Tuning a minibinder against a tRNA-binding domain

A phenylalanine, the only aromatic residue at the site, lay in a target loop between a threonine and a proline. The target was the tRNA-binding domain of the phenylalanine--tRNA ligase beta subunit from Deinococcus radiodurans. All structures and binding outcomes described here were computed, not measured.

Target sequence: PAPVGGVLLVAVKAAEPMEGTQLTKLTLDTGENGEKTIASGAPNAVGLPAGTMVALVTPGTTLGGITYGVRPMQGVESWGMAASAKELGIGESNAGILTFPAGTAAPGTPLR

Starting minibinder, 72 residues: MSKEYSPEEMAKIAKAGMKDPDGLSPSARRAYNRALAGGFSAKSPDPSRRAFYLIIMYAVVQEYLENLKKRQ

Backbone model:
Amino acid sequence: PAPVGGVLLVAVKAAEPMEGTQLTKLTLDTGENGEKTIASGAPNAVGLPAGTMVALVTPGTTLGGITYGVRPMQGVESWGMAASAKELGIGESNAGILTFPAGTAAPGTPLR
Amino acid sequence: MSKEYSPEEMAKIAKAGMKDPDGLSPSARRAYNRALAGGFSAKSPDPSRRAFYLIIMYAVVQEYLENLKKRQ
């Protein structure tokens, strides 16, 4: 089946500090899109337990006039971005990325 | 926040935020109302509708709890 785009609920498999930066490398189970990595500067990305879910803005998705893509970030090819509430337009909180308990949905579940 | 809220607990917290005049931003209030008007619920058989509802409720609850903490 074809990969699903847009904003997806995905599961964190690992959260590893990117040495010498303020970024965290998140390894994600994206369902049909497979395993992907992103770099996140969000303070609450640090040490995320495996299974925790985040909202991933996938490459090619436009939100708030920004089209997200695959971007090199300090040696990591970041496959989109994990979003805050503000970035998704569902509130003003930008203190960190949205996180959800393990099992909230199957990895790769689209948000629309 | 590491505490896991049940969908029922989140609904109660979100309602409290909606009733508090300073509890939620206009953007959060619009998202809450849109989810309710769309008939979305944590128990929808459609996984995308469940995810949409849950992400909105988590975001609304998070904003409200942040705003309450600021009052301390």

The binder's third helix lay against that phenylalanine, Phe100, while its second helix met the target loop around Ile90. Each trial mutated the best binder so far, called the parent.

The first trial, Ile55→Val, ranked far better than the starting design. In the third helix, isoleucine had rested against target Phe100 and Leu111. Valine kept both and added target Leu9, while binder Gln62 gained a hydrogen bond to the backbone of target Thr99. Being one carbon smaller, valine probably let the helix settle into this hydrophobic patch. This design became the parent.

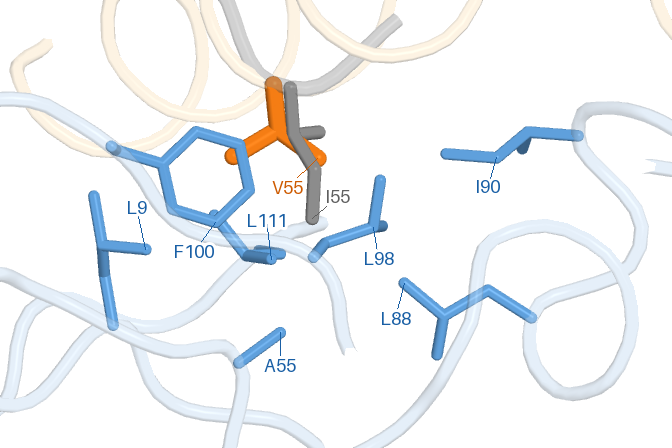
Ile55→Val, with the old side chain in gray, the new one in orange, and target residues including Leu9, Phe100 and Leu111 in blue. Dashes in these pictures mark polar contacts in a single prediction; a bond that most other predictions lack is treated as absent in the text.

Tyr32→Phe/Val55→Leu ranked worse than the parent. Position 32, in the second helix, made no lasting target contact with either ring. Leu55 exchanged target Leu9 for Leu88 and Ile90, and binder Ser27, Leu54 and Gln62 lost contacts. The longer leucine may have seated the helix differently, though its effect was not isolated.

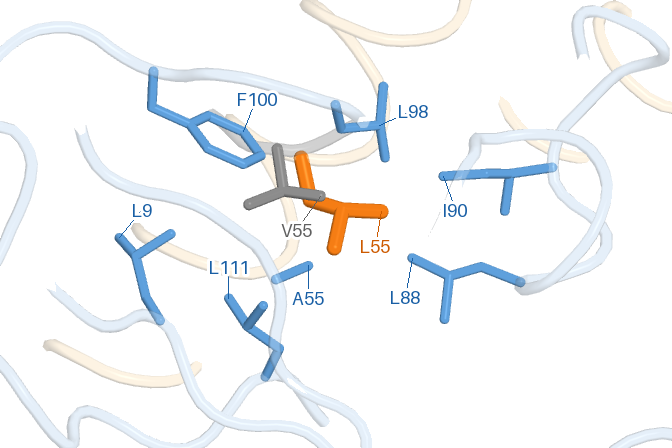
Val55→Leu among target Leu9, Leu88, Ile90, Phe100 and Leu111.

Ser25→Arg/Leu54→Phe was predicted to destabilize the complex greatly. Loop position 25 still touched target Glu92, and third-helix position 54 still touched Thr104. However, binder Ala59 left target Leu98 and the Gln62 hydrogen bond disappeared, suggesting that added bulk disturbed the fit farther along the helix.

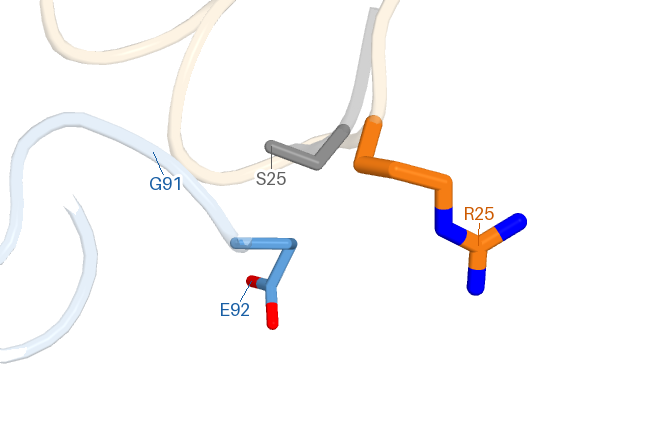
Ser25→Arg beside target Gly91 and Glu92.

With Ala51→Asn, the design was far less likely to bind, by the model. This third-helix alanine had only grazed target Leu9, Ala105, Thr109 and Leu111, and asparagine made no firm contact either. Binder Ala31 lost target Ile90, binder Phe52 lost target Leu111, and binder Ser48 lost its hydrogen bond to the backbone of target Pro110. A larger, polar group apparently could not fit without displacing its surroundings.

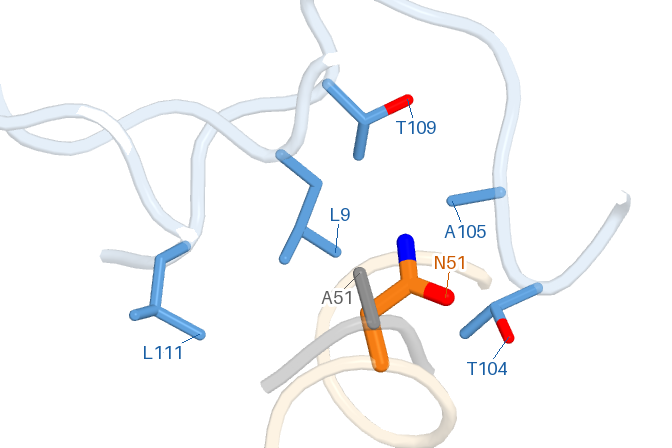
Ala51→Asn near target Thr104, Ala105 and Thr109.

The next trial, Leu54→Asn/Gln62→Val, ranked worse. Asn54 only brushed target Thr104, where leucine had packed, and Val62 had no polar side chain to bond with target Thr99. Binder Tyr58 also lost target Pro101. New hydrogen bonds from binder Ser27 and Ser48 to the target backbone evidently did not compensate.

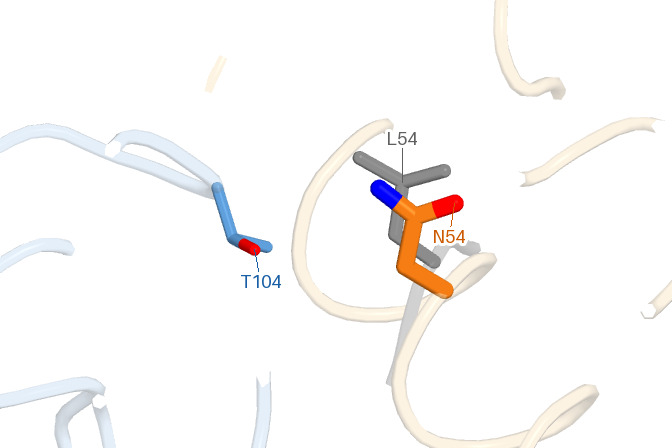
Leu54→Asn beside target Thr104.

Asp46→Phe/Gln62→Gly ranked far worse. In the parent, loop residue Asp46 had no lasting contact and Gln62 bonded to target Thr99. The variant could not be placed reliably, so contacts offered no explanation, although glycine generally weakens a helix.

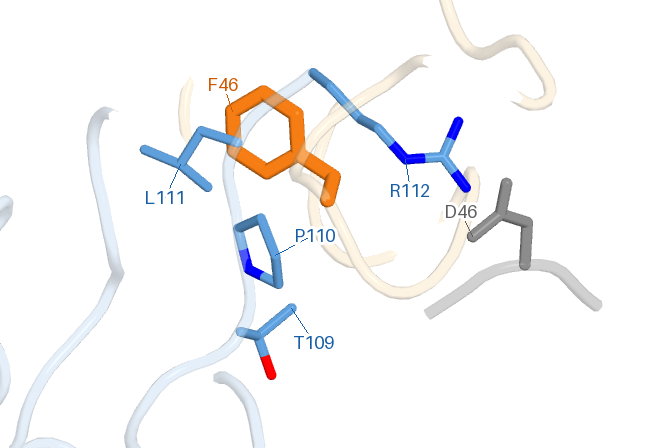
Asp46→Phe, overlaid on the parent's pose, near target Pro110, Leu111 and Arg112.

Ala31→Val/Val55→Phe made binding much less likely, by the model. Both mutations enlarged side chains already in contact, Ala31 with target Ile90 and Val55 with the patch around Phe100. Crowding was plausible, but no dependable binding geometry emerged to confirm it.

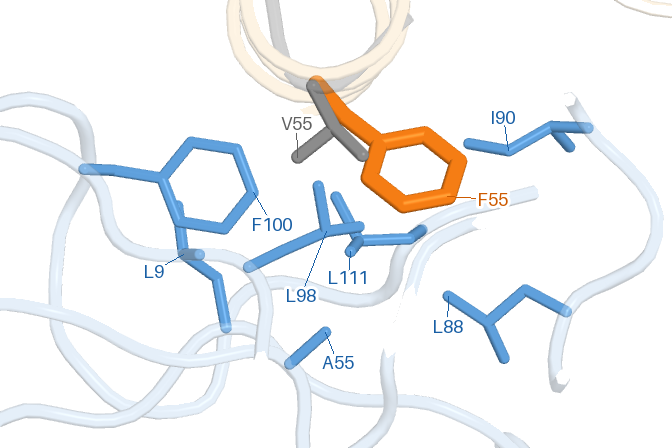
Val55→Phe among target Leu9, Phe100 and Leu111.

For Asp46→Glu/Ala51→Lys, the prediction was a strongly destabilized complex. Position 46 remained unengaged. Lys51 did more than alanine had, lying against target Leu9 and Thr109 and hydrogen bonding to the Pro110 backbone. Yet binder Ala31, Ser48 and Phe52 lost the same contacts as with Asn51, suggesting that the local gains came at the expense of the wider fit.

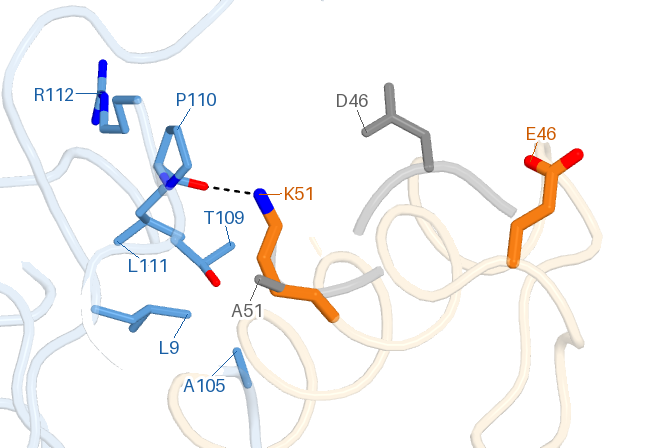
Asp46→Glu/Ala51→Lys with target Leu9, Thr109 and Pro110.

Ala51→Trp/Tyr58→Val ranked far worse. It put a large ring in place of a lightly touching methyl group and removed the tyrosine that had covered target Phe100 and Pro101. Either change could have hurt, and the variant's placement was too uncertain to say more.

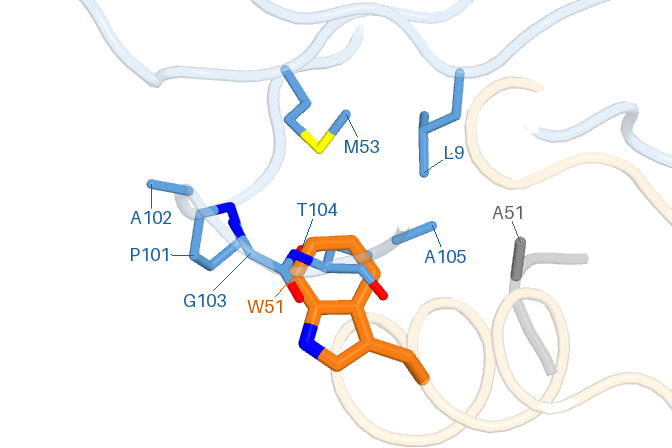
Ala51→Trp, overlaid on the parent's pose, near target Leu9, Pro101, Thr104 and Ala105.

Asp46→Tyr/Gln62→Phe was predicted to destabilize the complex. Tyr46 reached target Leu111 and Arg112, while Phe62 traded the Thr99 hydrogen bond for packing against target Gly96 and Leu98. The binder shifted, gaining contacts through its Pro47 and Ala51 but losing others through Ser27, Ala31 and Ser48. The rings seemed to draw it into a less favorable position.

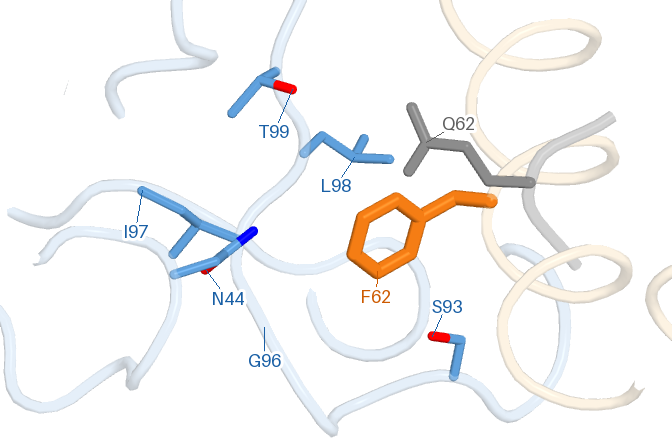
Gln62→Phe near target Gly96, Leu98 and Thr99.

The combination Ala51→Asn/Val55→Leu ranked far worse. Asn51 again only skimmed the surface, and Leu55 met target Ile90 and Phe100 but gave up Leu9 and Leu111. The losses at binder Ala31, Ser48 and Phe52 matched those with Asn51 alone, so leucine offered no apparent rescue.

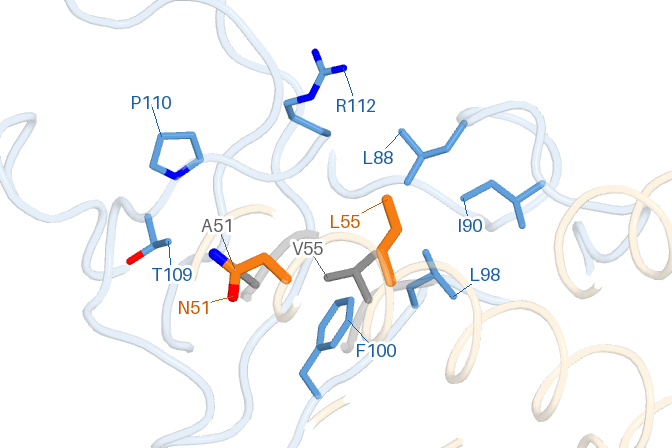
Ala51→Asn/Val55→Leu with target Ile90, Phe100, Thr109 and Pro110.

Ser27→Arg/Glu66→Arg left the ranking essentially unchanged, and the parent was retained. In the second helix, Arg27 gave up serine's hydrogen bond to the target Gly91 backbone but stretched along Gly89, Ile90 and Gly91. In the third, Arg66 lost glutamate's hydrogen bond to target Ser93. Added packing may have balanced the losses, or these bonds may have contributed little.

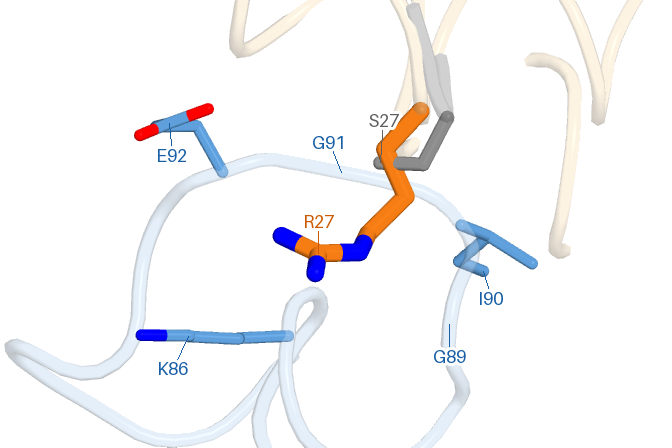
Ser27→Arg alongside target Gly89, Ile90 and Gly91.

By the model, Ala28→Gln was far less likely to bind. This second-helix alanine had only lightly touched target Ile90 and Gly91, and the variant had no reliable placement. The helix probably passed too close to the loop to admit glutamine: a light contact can mean little spare room.

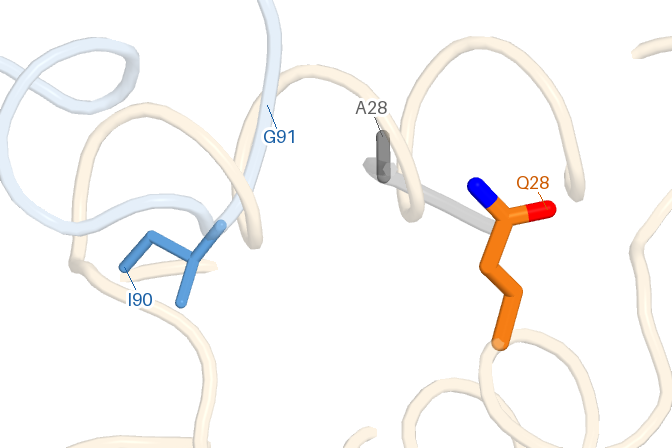
Ala28→Gln, overlaid on the parent's pose, beside target Ile90 and Gly91.

Phe52→Leu/Gln62→Asn was predicted to stabilize the complex. In the third helix, Leu52 kept phenylalanine's contacts with target Leu111 and Arg112, while the shorter Asn62 lost the Thr99 bond and found no steady partner. Binder Ala59 also lost target Leu98, and binder Glu66 its bond to target Ser93. These contacts did not explain the gain, and neither mutation was tested alone. Both were carried forward with Val55 in the new parent.

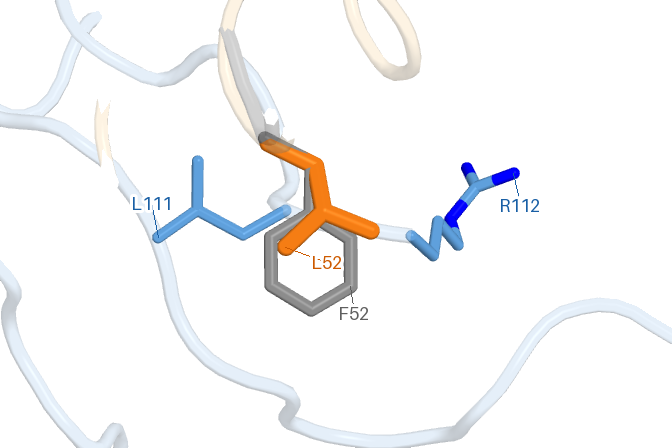
Phe52→Leu beside target Leu111 and Arg112.

Ser48→Phe/Ile56→Trp ranked far worse than that parent. Both rings found packing from the third helix: Phe48 on target Thr109 and Pro110, and Trp56 on target Ile90, which isoleucine had scarcely reached. But serine's bond to the Pro110 backbone was gone, and binder Leu52 lost target Arg112. Hydrophobic bulk seemed a poor substitute for those interactions.

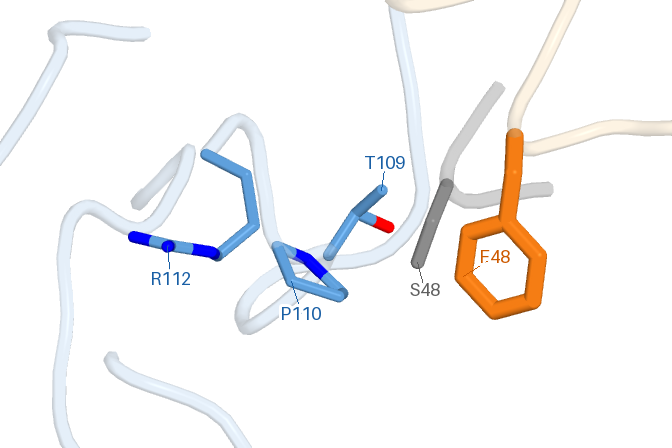
Ser48→Phe near target Thr109, Pro110 and Arg112.

Ser25→Asn/Ser27→Leu lowered the modelled likelihood of binding. Asn25 stayed against target Glu92. Leu27 touched target Gly91 and Glu92 but could not hydrogen bond to them as serine had, and binder Glu63 lost its bond to the Glu92 backbone. This acidic stretch may suit polar serine or positively charged arginine better than leucine.

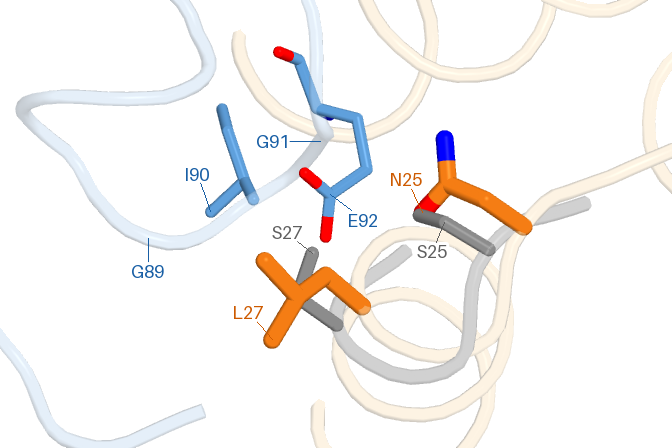
Ser25→Asn/Ser27→Leu with target Ile90, Gly91 and Glu92.

Glu4→His ranked about level with the parent and was not kept. This loop position had touched only target Pro101. Histidine added packing against target Phe100 and a hydrogen bond to Thr99, and binder Glu66 regained its bond to target Ser93. The contacts did not reveal why these additions brought no benefit.

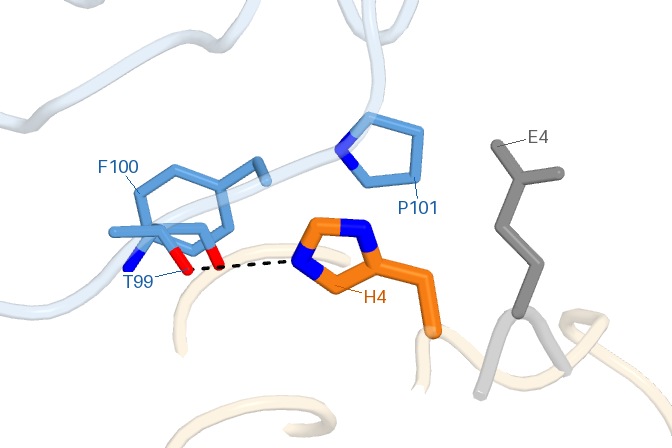
Glu4→His near target Thr99, Phe100 and Pro101.

The best design overall carried Phe52→Leu/Ile55→Val/Gln62→Asn. It ranked far better than the start, and its interface was predicted with confidence.

Final sequence: MSKEYSPEEMAKIAKAGMKDPDGLSPSARRAYNRALAGGFSAKSPDPSRRALYLVIMYAVVNEYLENLKKRQ

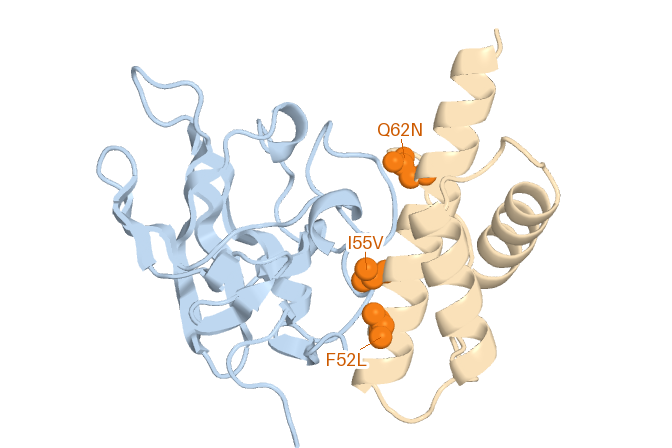
The final complex, with the target in pale blue, the binder in pale orange, and binder Leu52, Val55 and Asn62 as orange spheres.

Against this target, the predictions favored a closely fitting hydrophobic face on the binder's third helix. Val55 met target Leu9, Phe100 and Leu111, and was the only substitution shown to help on its own. Around it, binder Leu52 lay against target Leu111 and Arg112, Leu54 against Thr104, and aromatic Tyr58 against Phe100 and Pro101, while the binder's small Ala31 and Ala59 met target Ile90. Polar binder side chains bonded to the target's loop backbone: Ser48 to Pro110, Ser27 to Gly91 and Glu63 to Glu92. Every variant seen to lose the Ser48 bond to Pro110 ranked worse, whereas the bonds from binder positions 27, 62 and 66 could be given up in some combinations.

The predictions also favored keeping alanine at binder positions 28 and 51, and avoiding anything larger than valine at 55. New aromatic rings at 46, 48, 54, 56 and 62 fared poorly, though each was tried only alongside another mutation. Overall, the model preferred compact side chains that preserved the fit of both helices to larger ones that added contacts locally and cost them elsewhere.